# Substitutions in a minibinder against a DUF2642 protein

The target was a DUF2642 domain-containing protein from a candidate division NC10 bacterium.

Target sequence: MKDAVSRFVGQKVIIHLAANWAVIGTVAGVAGDTAEVRDEAGVSTFVNLDRIITIEPYRVQAGTGHYI

Starting binder sequence: SAQRAVVNYFRQKHRSMSPDDFAWLMRLNLAFIIGMGLSRRQLRRIIRSLRRAARSPKLSARNRRDVRRMIRILRRLQ

Backbone model:
Amino acid sequence: MKDAVSRFVGQKVIIHLAANWAVIGTVAGVAGDTAEVRDEAGVSTFVNLDRIITIEPYRVQAGTGHYI
Amino acid sequence: SAQRAVVNYFRQKHRSMSPDDFAWLMRLNLAFIIGMGLSRRQLRRIIRSLRRAARSPKLSARNRRDVRRMIRILRRLQ
Repeated sequence: MKDAVSRFVGQKVIIHLAANWAVIGTVAGVAGDTAEVRDEAGVSTFVNLDRIITIEPYRVQAGTGHYI
Repeated sequence: SAQRAVVNYFRQKHRSMSPDDFAWLMRLNLAFIIGMGLSRRQLRRIIRSLRRAARSPKLSARNRRDVRRMIRILRRLQ
């Protein structure tokens, strides 16, 4: 999991945690057993790598969405 | 308490994320929030954040409907 999360440093992601919890933000780094995830205002959420089920890119809505 | 921390987390995210990102975050976490056993007062705080998001002109029509649906679901828990 540490190697997988490290590949997303600098990218906006969705992290799915145990117990149906999810966080959204940019991976700022991985240190020890902890990933730091920052939102658009720079507020950090620290996530224990042992709790992560999946990590995926935050997807721009496809199709007729207004994102490029 | 764990419940207090969860409420504070989502209230902070309402302030620190775009309205569309906040709506997405809340949709992803709705089952978690329901399962936390929040008090009536704590649910009201989360509902207030969702209502503020629903009033934003920047929120997409789809996410506005999702936010309104989430508010209705959470109100049934009170």

All structures and binding effects described here were computed, and confirming them would take experiments.

## Step 1: Asp21Trp

Binder Asp21, in helix 2, formed a salt bridge with target Lys12 and a hydrogen bond with target Tyr58, close to the target's like-charged Glu40. Substituting tryptophan was predicted to impair binding severely, and the starting design remained the parent sequence. The variant could not be placed reliably on the target, probably because a bulky, neutral ring could not reproduce the carboxylate's polar contacts.

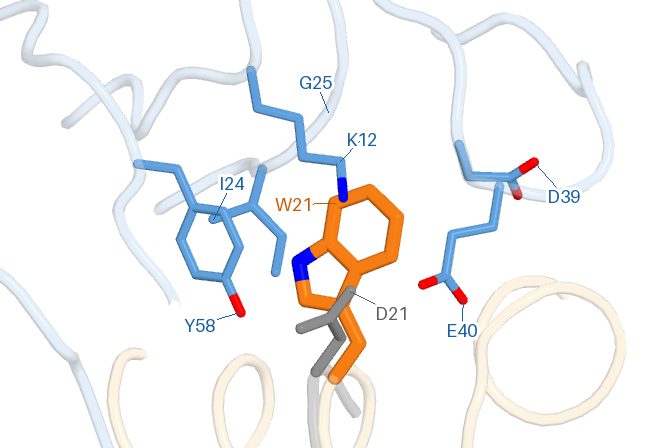
Asp21Trp is shown with the old side chain in gray, the new one in orange, and target residues including Lys12, Glu40 and Tyr58 in blue. Here and below, any dashes link polar atoms that lie close in one sampled model; a bond that most other predictions lack is treated as absent in the text.

## Step 2: Trp24Arg

Trp24, in binder helix 2, only grazed target Ile24 and Tyr58. With arginine there, the design ranked far better and became the parent sequence. Arg24 packed against both residues and hydrogen-bonded to the backbone of target Arg59, while binder Tyr9 gained a hydrogen bond to target Thr45. A flexible chain with a polar tip may have fitted this surface better than a rigid ring.

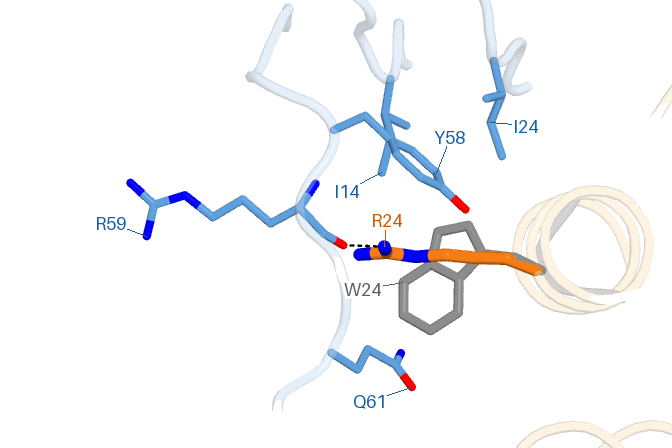
Trp24Arg is shown with target Ile14, Ile24, Tyr58 and Arg59.

## Step 3: Phe10Tyr and Gln12Phe

In binder helix 1, Phe10 rested on target Trp21 and Gln12 brushed target Val43. Substituting tyrosine and phenylalanine, respectively, gave much lower predicted affinity, and neither was kept. No dependable binding arrangement emerged, so the effects of the added hydroxyl and the new ring remained unresolved.

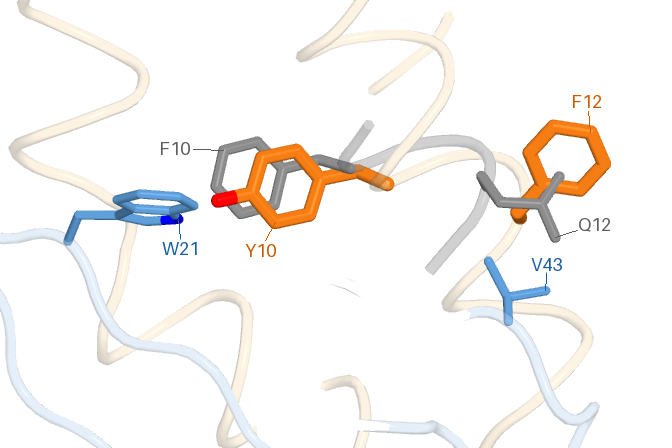
Phe10Tyr and Gln12Phe appear beside target Trp21 and Val43.

## Step 4: Tyr9Val and Asp21Glu

Tyr9, in binder helix 1, lay against target Trp21 and Thr45 and hydrogen-bonded to the latter, while binder Asp21 engaged target Lys12 and Tyr58. The valine and glutamate variant ranked far worse and was discarded. Its position on the target was uncertain. Valine may have lacked reach, or the longer acid may have fitted poorly.

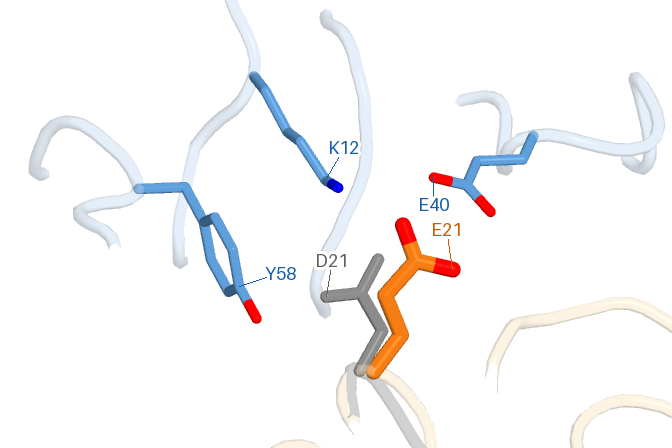
Asp21Glu is overlaid on the parent's pose, with target Lys12, Glu40 and Tyr58.

## Step 5: Ser18Lys and Leu28Tyr

Ser18, in the loop after binder helix 1, lightly touched target Glu40, and Leu28, in binder helix 2, sat on target Ile14 and Ile24. Introducing lysine and tyrosine was expected to hurt greatly, so the parent sequence stood.

Lys18 lay against target Glu40, while Tyr28 contacted target Ile14 and His16 but not Ile24. Binder Arg24 gained a hydrogen bond to target Tyr58, but binder Phe10, Arg24 and Leu25 lost their packing against target Trp21, Ile24 and Val23, respectively. The larger ring may have displaced the binder, although lysine could also have contributed.

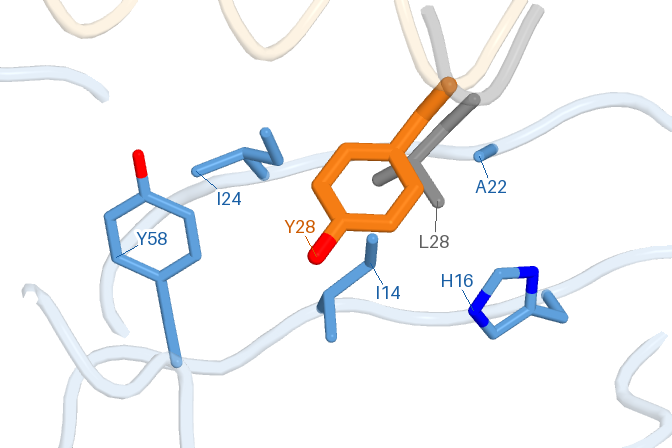
Leu28Tyr is shown with target Ile14, His16, Ala22 and Ile24.

## Step 6: His14Gln

His14, in binder helix 1, had no lasting contact with the target. Substituting glutamine left predicted affinity about the same, and histidine was retained. Glutamine made no lasting contact either, which probably explained the indifference.

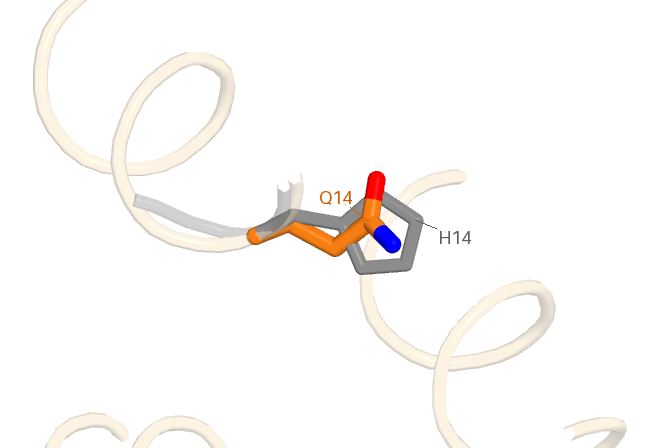
His14Gln is shown with no target residue close enough to draw.

## Step 7: Leu28Ile and Phe32Met

Along binder helix 2, Leu28 covered target Ile14 and Ile24, and Phe32 leaned on target Asn20 and Trp21. The isoleucine and methionine variant was expected to be a much weaker binder and was dropped. No reliable complex was obtained, although both residues stayed hydrophobic. Shape may have mattered, since isoleucine branches closer to the backbone than leucine, but neither substitution was tested alone.

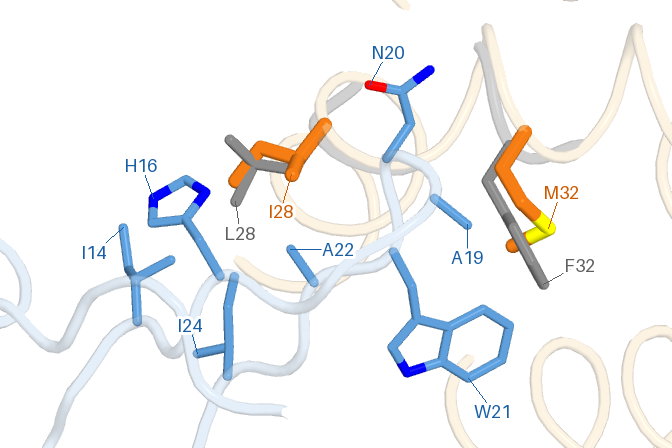
Leu28Ile and Phe32Met appear with target Ile14, Asn20, Trp21 and Ile24.

## Step 8: Leu28Gln and Phe32Thr

The same binder residues, Leu28 over the target's two isoleucines and Phe32 against its Asn20 and Trp21, became glutamine and threonine. This pair ranked far worse than the parent sequence and was set aside. The binder found no well-defined placement, plausibly because polar side chains covered this largely nonpolar patch poorly.

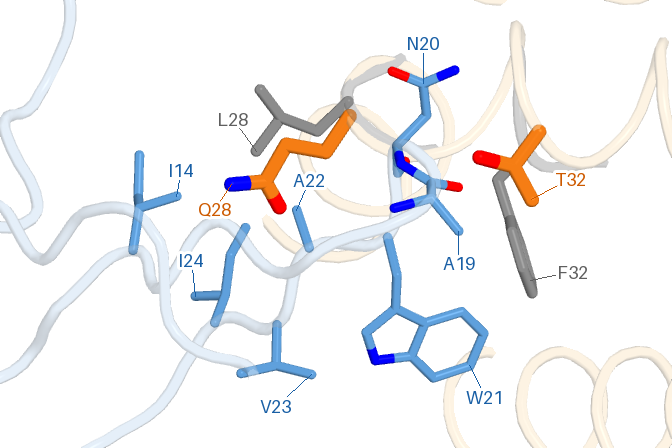
Leu28Gln and Phe32Thr are overlaid on the parent's pose, near target Ile14, Asn20, Trp21 and Ile24.

## Step 9: Phe32Arg and Leu59Val

Binder Phe32 touched target Asn20 and Trp21, whereas Leu59, in a binder loop, had no persistent target contact. Substituting arginine and valine was predicted to improve binding, and both entered the parent sequence.

Arg32 preserved the packing and added a hydrogen bond to the backbone of target Ala19. Binder Val6 and Asn29 also settled against target Trp21. Because Val59 remained out of contact, arginine was the likelier contributor, offering a nonpolar stem and a hydrogen-bonding tip, though its effect was not isolated.

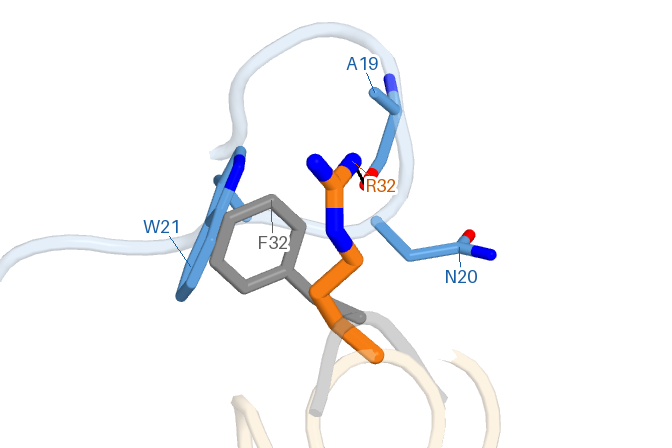
Phe32Arg is shown with target Ala19, Asn20 and Trp21.

## Step 10: Leu30Met and Met36Tyr

In binder helix 2, Leu30 had no regular target partner and Met36 lay against target Trp21. Predicted affinity was lower with methionine and tyrosine, and neither was adopted. Met30 stayed out of contact and Tyr36 still touched the tryptophan, but binder Tyr9 lost its hydrogen bond to target Thr45. The local contacts did not explain the decline.

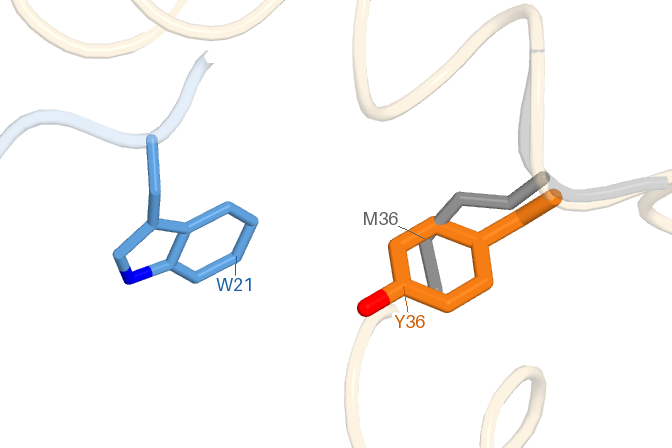
Met36Tyr appears beside target Trp21.

## Step 11: Val6Phe and Arg32Lys

Val6, in binder helix 1, touched target Trp21, while binder Arg32 contacted target Asn20, Trp21 and the Ala19 backbone. With phenylalanine and lysine, the design ranked worse and was not kept. Both new residues preserved those contacts, but binder Phe10 and Asn29 lost their packing against target Trp21, and binder Tyr9 its hydrogen bond to target Thr45. Phe6 may have crowded the tryptophan's other partners, although a cost from lysine could not be excluded.

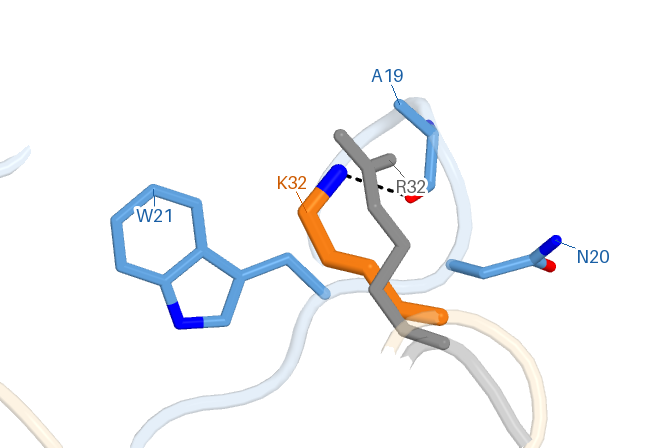
Arg32Lys is shown with target Ala19, Asn20 and Trp21.

## Step 12: Asn63Ser and Asp66Pro

In binder helix 4, Asn63 skimmed target Gln61 and Asp66 made no sustained target contact. The serine and proline variant ranked about level with the parent sequence, which was retained. Neither new residue engaged the target. Proline often disrupts helices, so its tolerance suggested that this region contributed little to the interface.

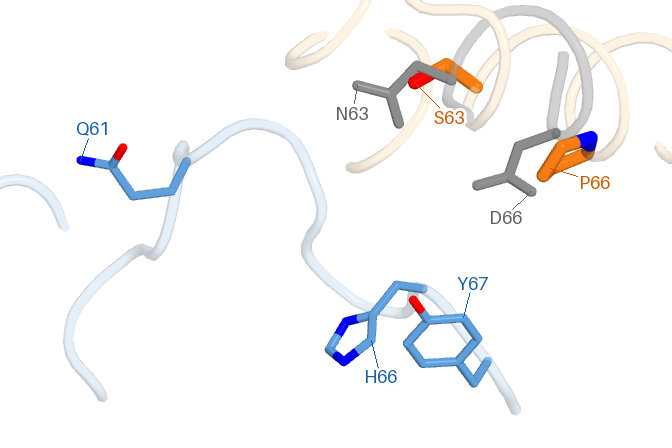
Asn63Ser and Asp66Pro appear with target Gln61, His66 and Tyr67.

## Step 13: Met36Leu and Met70Ile

Binder Met36 rested on target Trp21, while Met70, in binder helix 4, lacked a consistent target partner. Substituting leucine and isoleucine was expected to make little difference, and neither was carried forward. Neither held a target contact, and binder Arg24 lost its hydrogen bond to the target Arg59 backbone. Those interactions may have been dispensable, or offset by new packing between binder Ala31 and target Asn20.

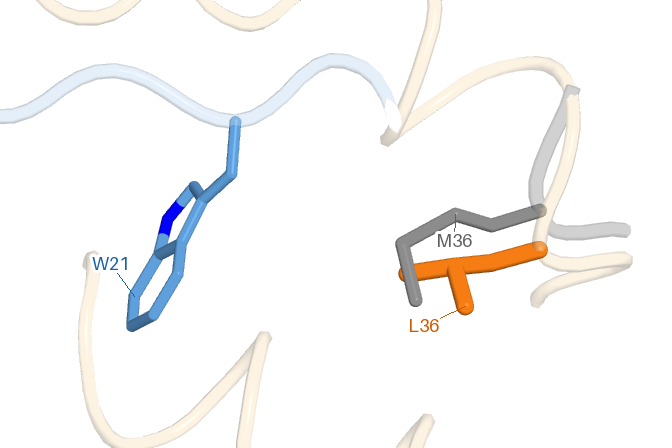
Met36Leu is shown with target Trp21.

## Step 14: Leu28Tyr and Arg32Glu

Binder Leu28 nestled among target Ile14, Ala22 and Ile24, and binder Arg32 lay along target Ala19, Asn20 and Trp21. Substituting tyrosine and glutamate was predicted to impair binding greatly, leaving the parent sequence unchanged. No trustworthy arrangement was found. Glutamate could not donate arginine's hydrogen bond, and tyrosine may have been too bulky, as suspected in step 5.

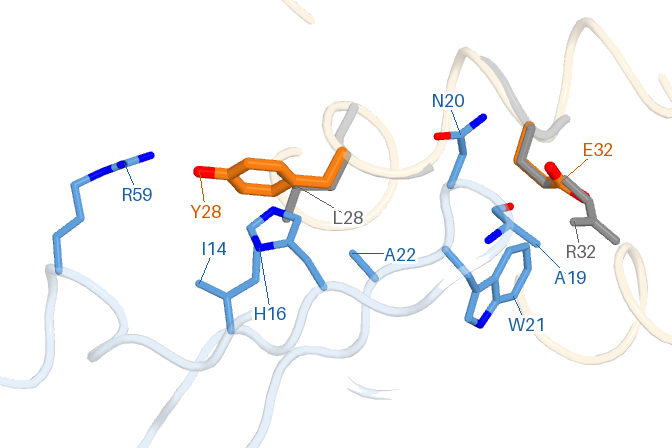
Leu28Tyr and Arg32Glu appear with target Ile14, Ala19, Asn20, Trp21 and Ala22.

## Step 15: Leu25Ala and Asn29Arg

In binder helix 2, Leu25 covered target Val23 and Ile24, while Asn29 touched target Trp21 and Ala22 and hydrogen-bonded to the latter's backbone. The alanine and arginine variant ranked far worse and was rejected. Its binding geometry was uncertain. Alanine probably sacrificed hydrophobic contact, and arginine may have been too long to sit so near the target strand.

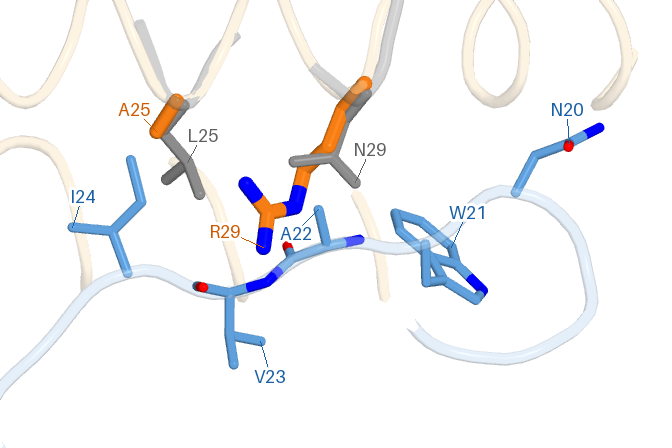
Leu25Ala and Asn29Arg are overlaid on the parent's pose, along target Asn20 to Ile24.

## Step 16: Tyr9Leu and Arg24Tyr

Binder Tyr9 packed against and hydrogen-bonded to target Thr45, and binder Arg24 contacted target Ile24, Tyr58 and the Arg59 backbone. With leucine and tyrosine, predicted affinity was far lower, and both were discarded.

Leu9 no longer held contact with the target. Tyr24 lay against target Ile14, Ile24 and Tyr58 without the backbone hydrogen bond, and binder Leu28 lost its contact with target Ile14. A ring at position 24 may again have fitted poorly, but shortening residue 9 could have mattered as much.

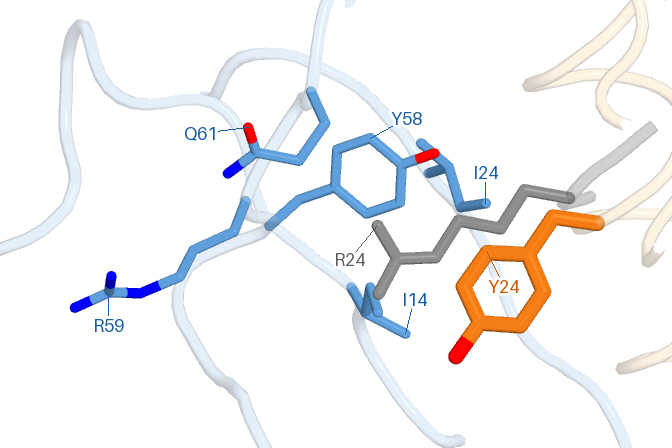
Arg24Tyr is shown with target Ile14, Ile24, Tyr58 and Arg59.

## Step 17: Asp21Glu

Binder Asp21, salt-bridged to target Lys12 and hydrogen-bonded to target Tyr58, was now changed to glutamate alone. This substitution was expected to hurt severely, and aspartate stayed.

Glu21 kept the salt bridge but lost the hydrogen bond and pressed against the target's negatively charged Glu40. Binder Ser18 and Arg32 also lost backbone hydrogen bonds with target Glu40 and Ala19, respectively. One extra methylene apparently misplaced the charge, which could also have been enough to explain step 4.

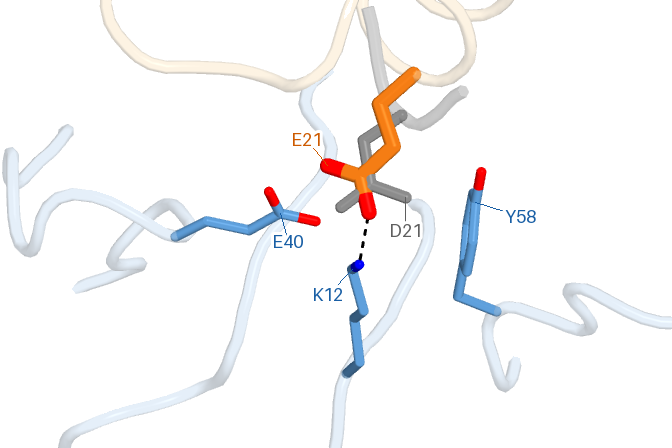
Asp21Glu appears with target Lys12, Glu40 and Tyr58.

## Step 18: Lys13Val

Lys13, in binder helix 1, formed a salt bridge with target Asp39. The valine variant was expected to be a far weaker binder, so lysine was retained. The complex could not be modelled with confidence. Loss of the charge pair was the likely cause, perhaps compounded by valine's low helix propensity.

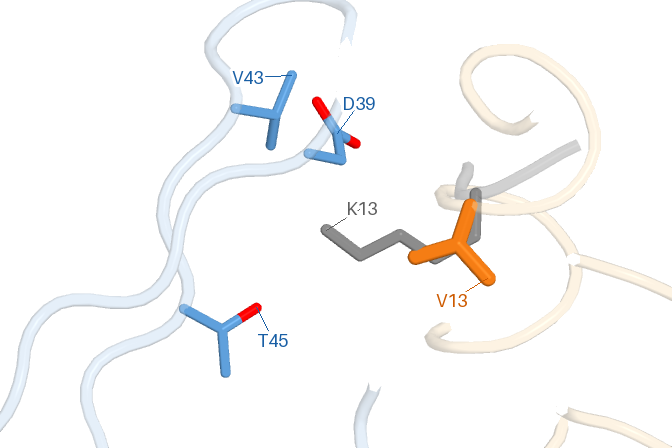
Lys13Val is shown with target Asp39, Val43 and Thr45.

## Step 19: Gln12Ile and Ser18Pro

Binder Gln12 made only glancing contact with target Val43, and binder Ser18 shared a backbone hydrogen bond with target Glu40. With isoleucine and proline, the design ranked better and became the parent sequence.

Ile12 packed against target Val43 and Pro18 against target Glu40. Binder Met17 lost its packing against target Ile24, and binder Arg24 its hydrogen bond to the target Arg59 backbone. Isoleucine plausibly offered valine a better nonpolar partner, and proline may have stiffened the loop, but their contributions were not separated.

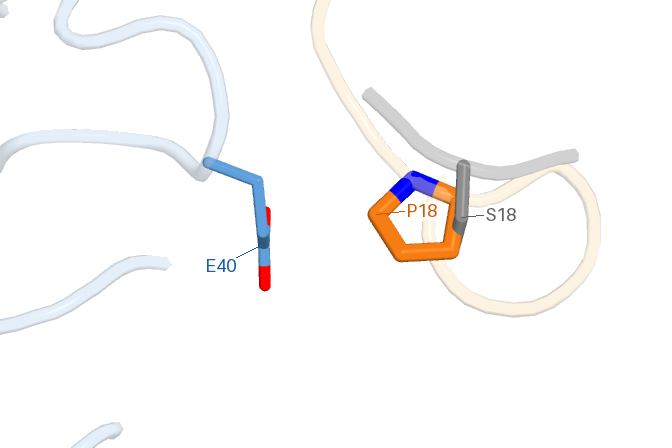
Ser18Pro appears beside target Glu40.

## The resulting design

The best design came from step 19 and carried Gln12Ile, Ser18Pro, Trp24Arg, Phe32Arg and Leu59Val. It ranked far better than the starting design, and its interface was predicted with confidence.

Final binder sequence: SAQRAVVNYFRIKHRSMPPDDFARLMRLNLARIIGMGLSRRQLRRIIRSLRRAARSPKVSARNRRDVRRMIRILRRLQ

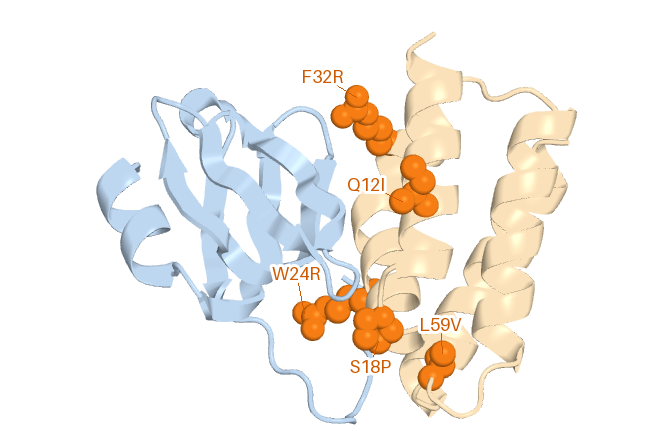
The final complex is shown with the target in pale blue, the binder in pale orange and the substituted side chains as orange spheres.

## What the predictions favored

Binder helices 1 and 2 and their connecting loop carried the interface. The clearest preferences came from single substitutions: Lys13 opposite target Asp39, the short acid Asp21 by target Lys12 and Tyr58, and arginine over tryptophan at position 24, against target Ile24.

Paired substitutions gave less certain guidance. They favored keeping binder Leu25 and Leu28 over the nonpolar strand surface of target Ile14, Ala22, Val23 and Ile24, with the compact binder Asn29 bonded to the strand's backbone. Target Trp21 was best surrounded by binder Val6, Tyr9, Phe10, Asn29 and Arg32. Binder Ile12 and Pro18 were favored together, against target Val43 and Glu40. Neither introduced arginine retained its hydrogen bond to the target backbone in the final model, so their packing may have mattered more.

The predictions argued against lengthening binder Asp21 or replacing Lys13 with a short nonpolar residue. Every pair that replaced binder Leu28 or Tyr9 ranked far worse, and every variant that introduced an aromatic side chain at the interface ranked below its parent. Substitutions at peripheral binder positions 14, 63, 66 and 70 brought no clear change in predicted binding.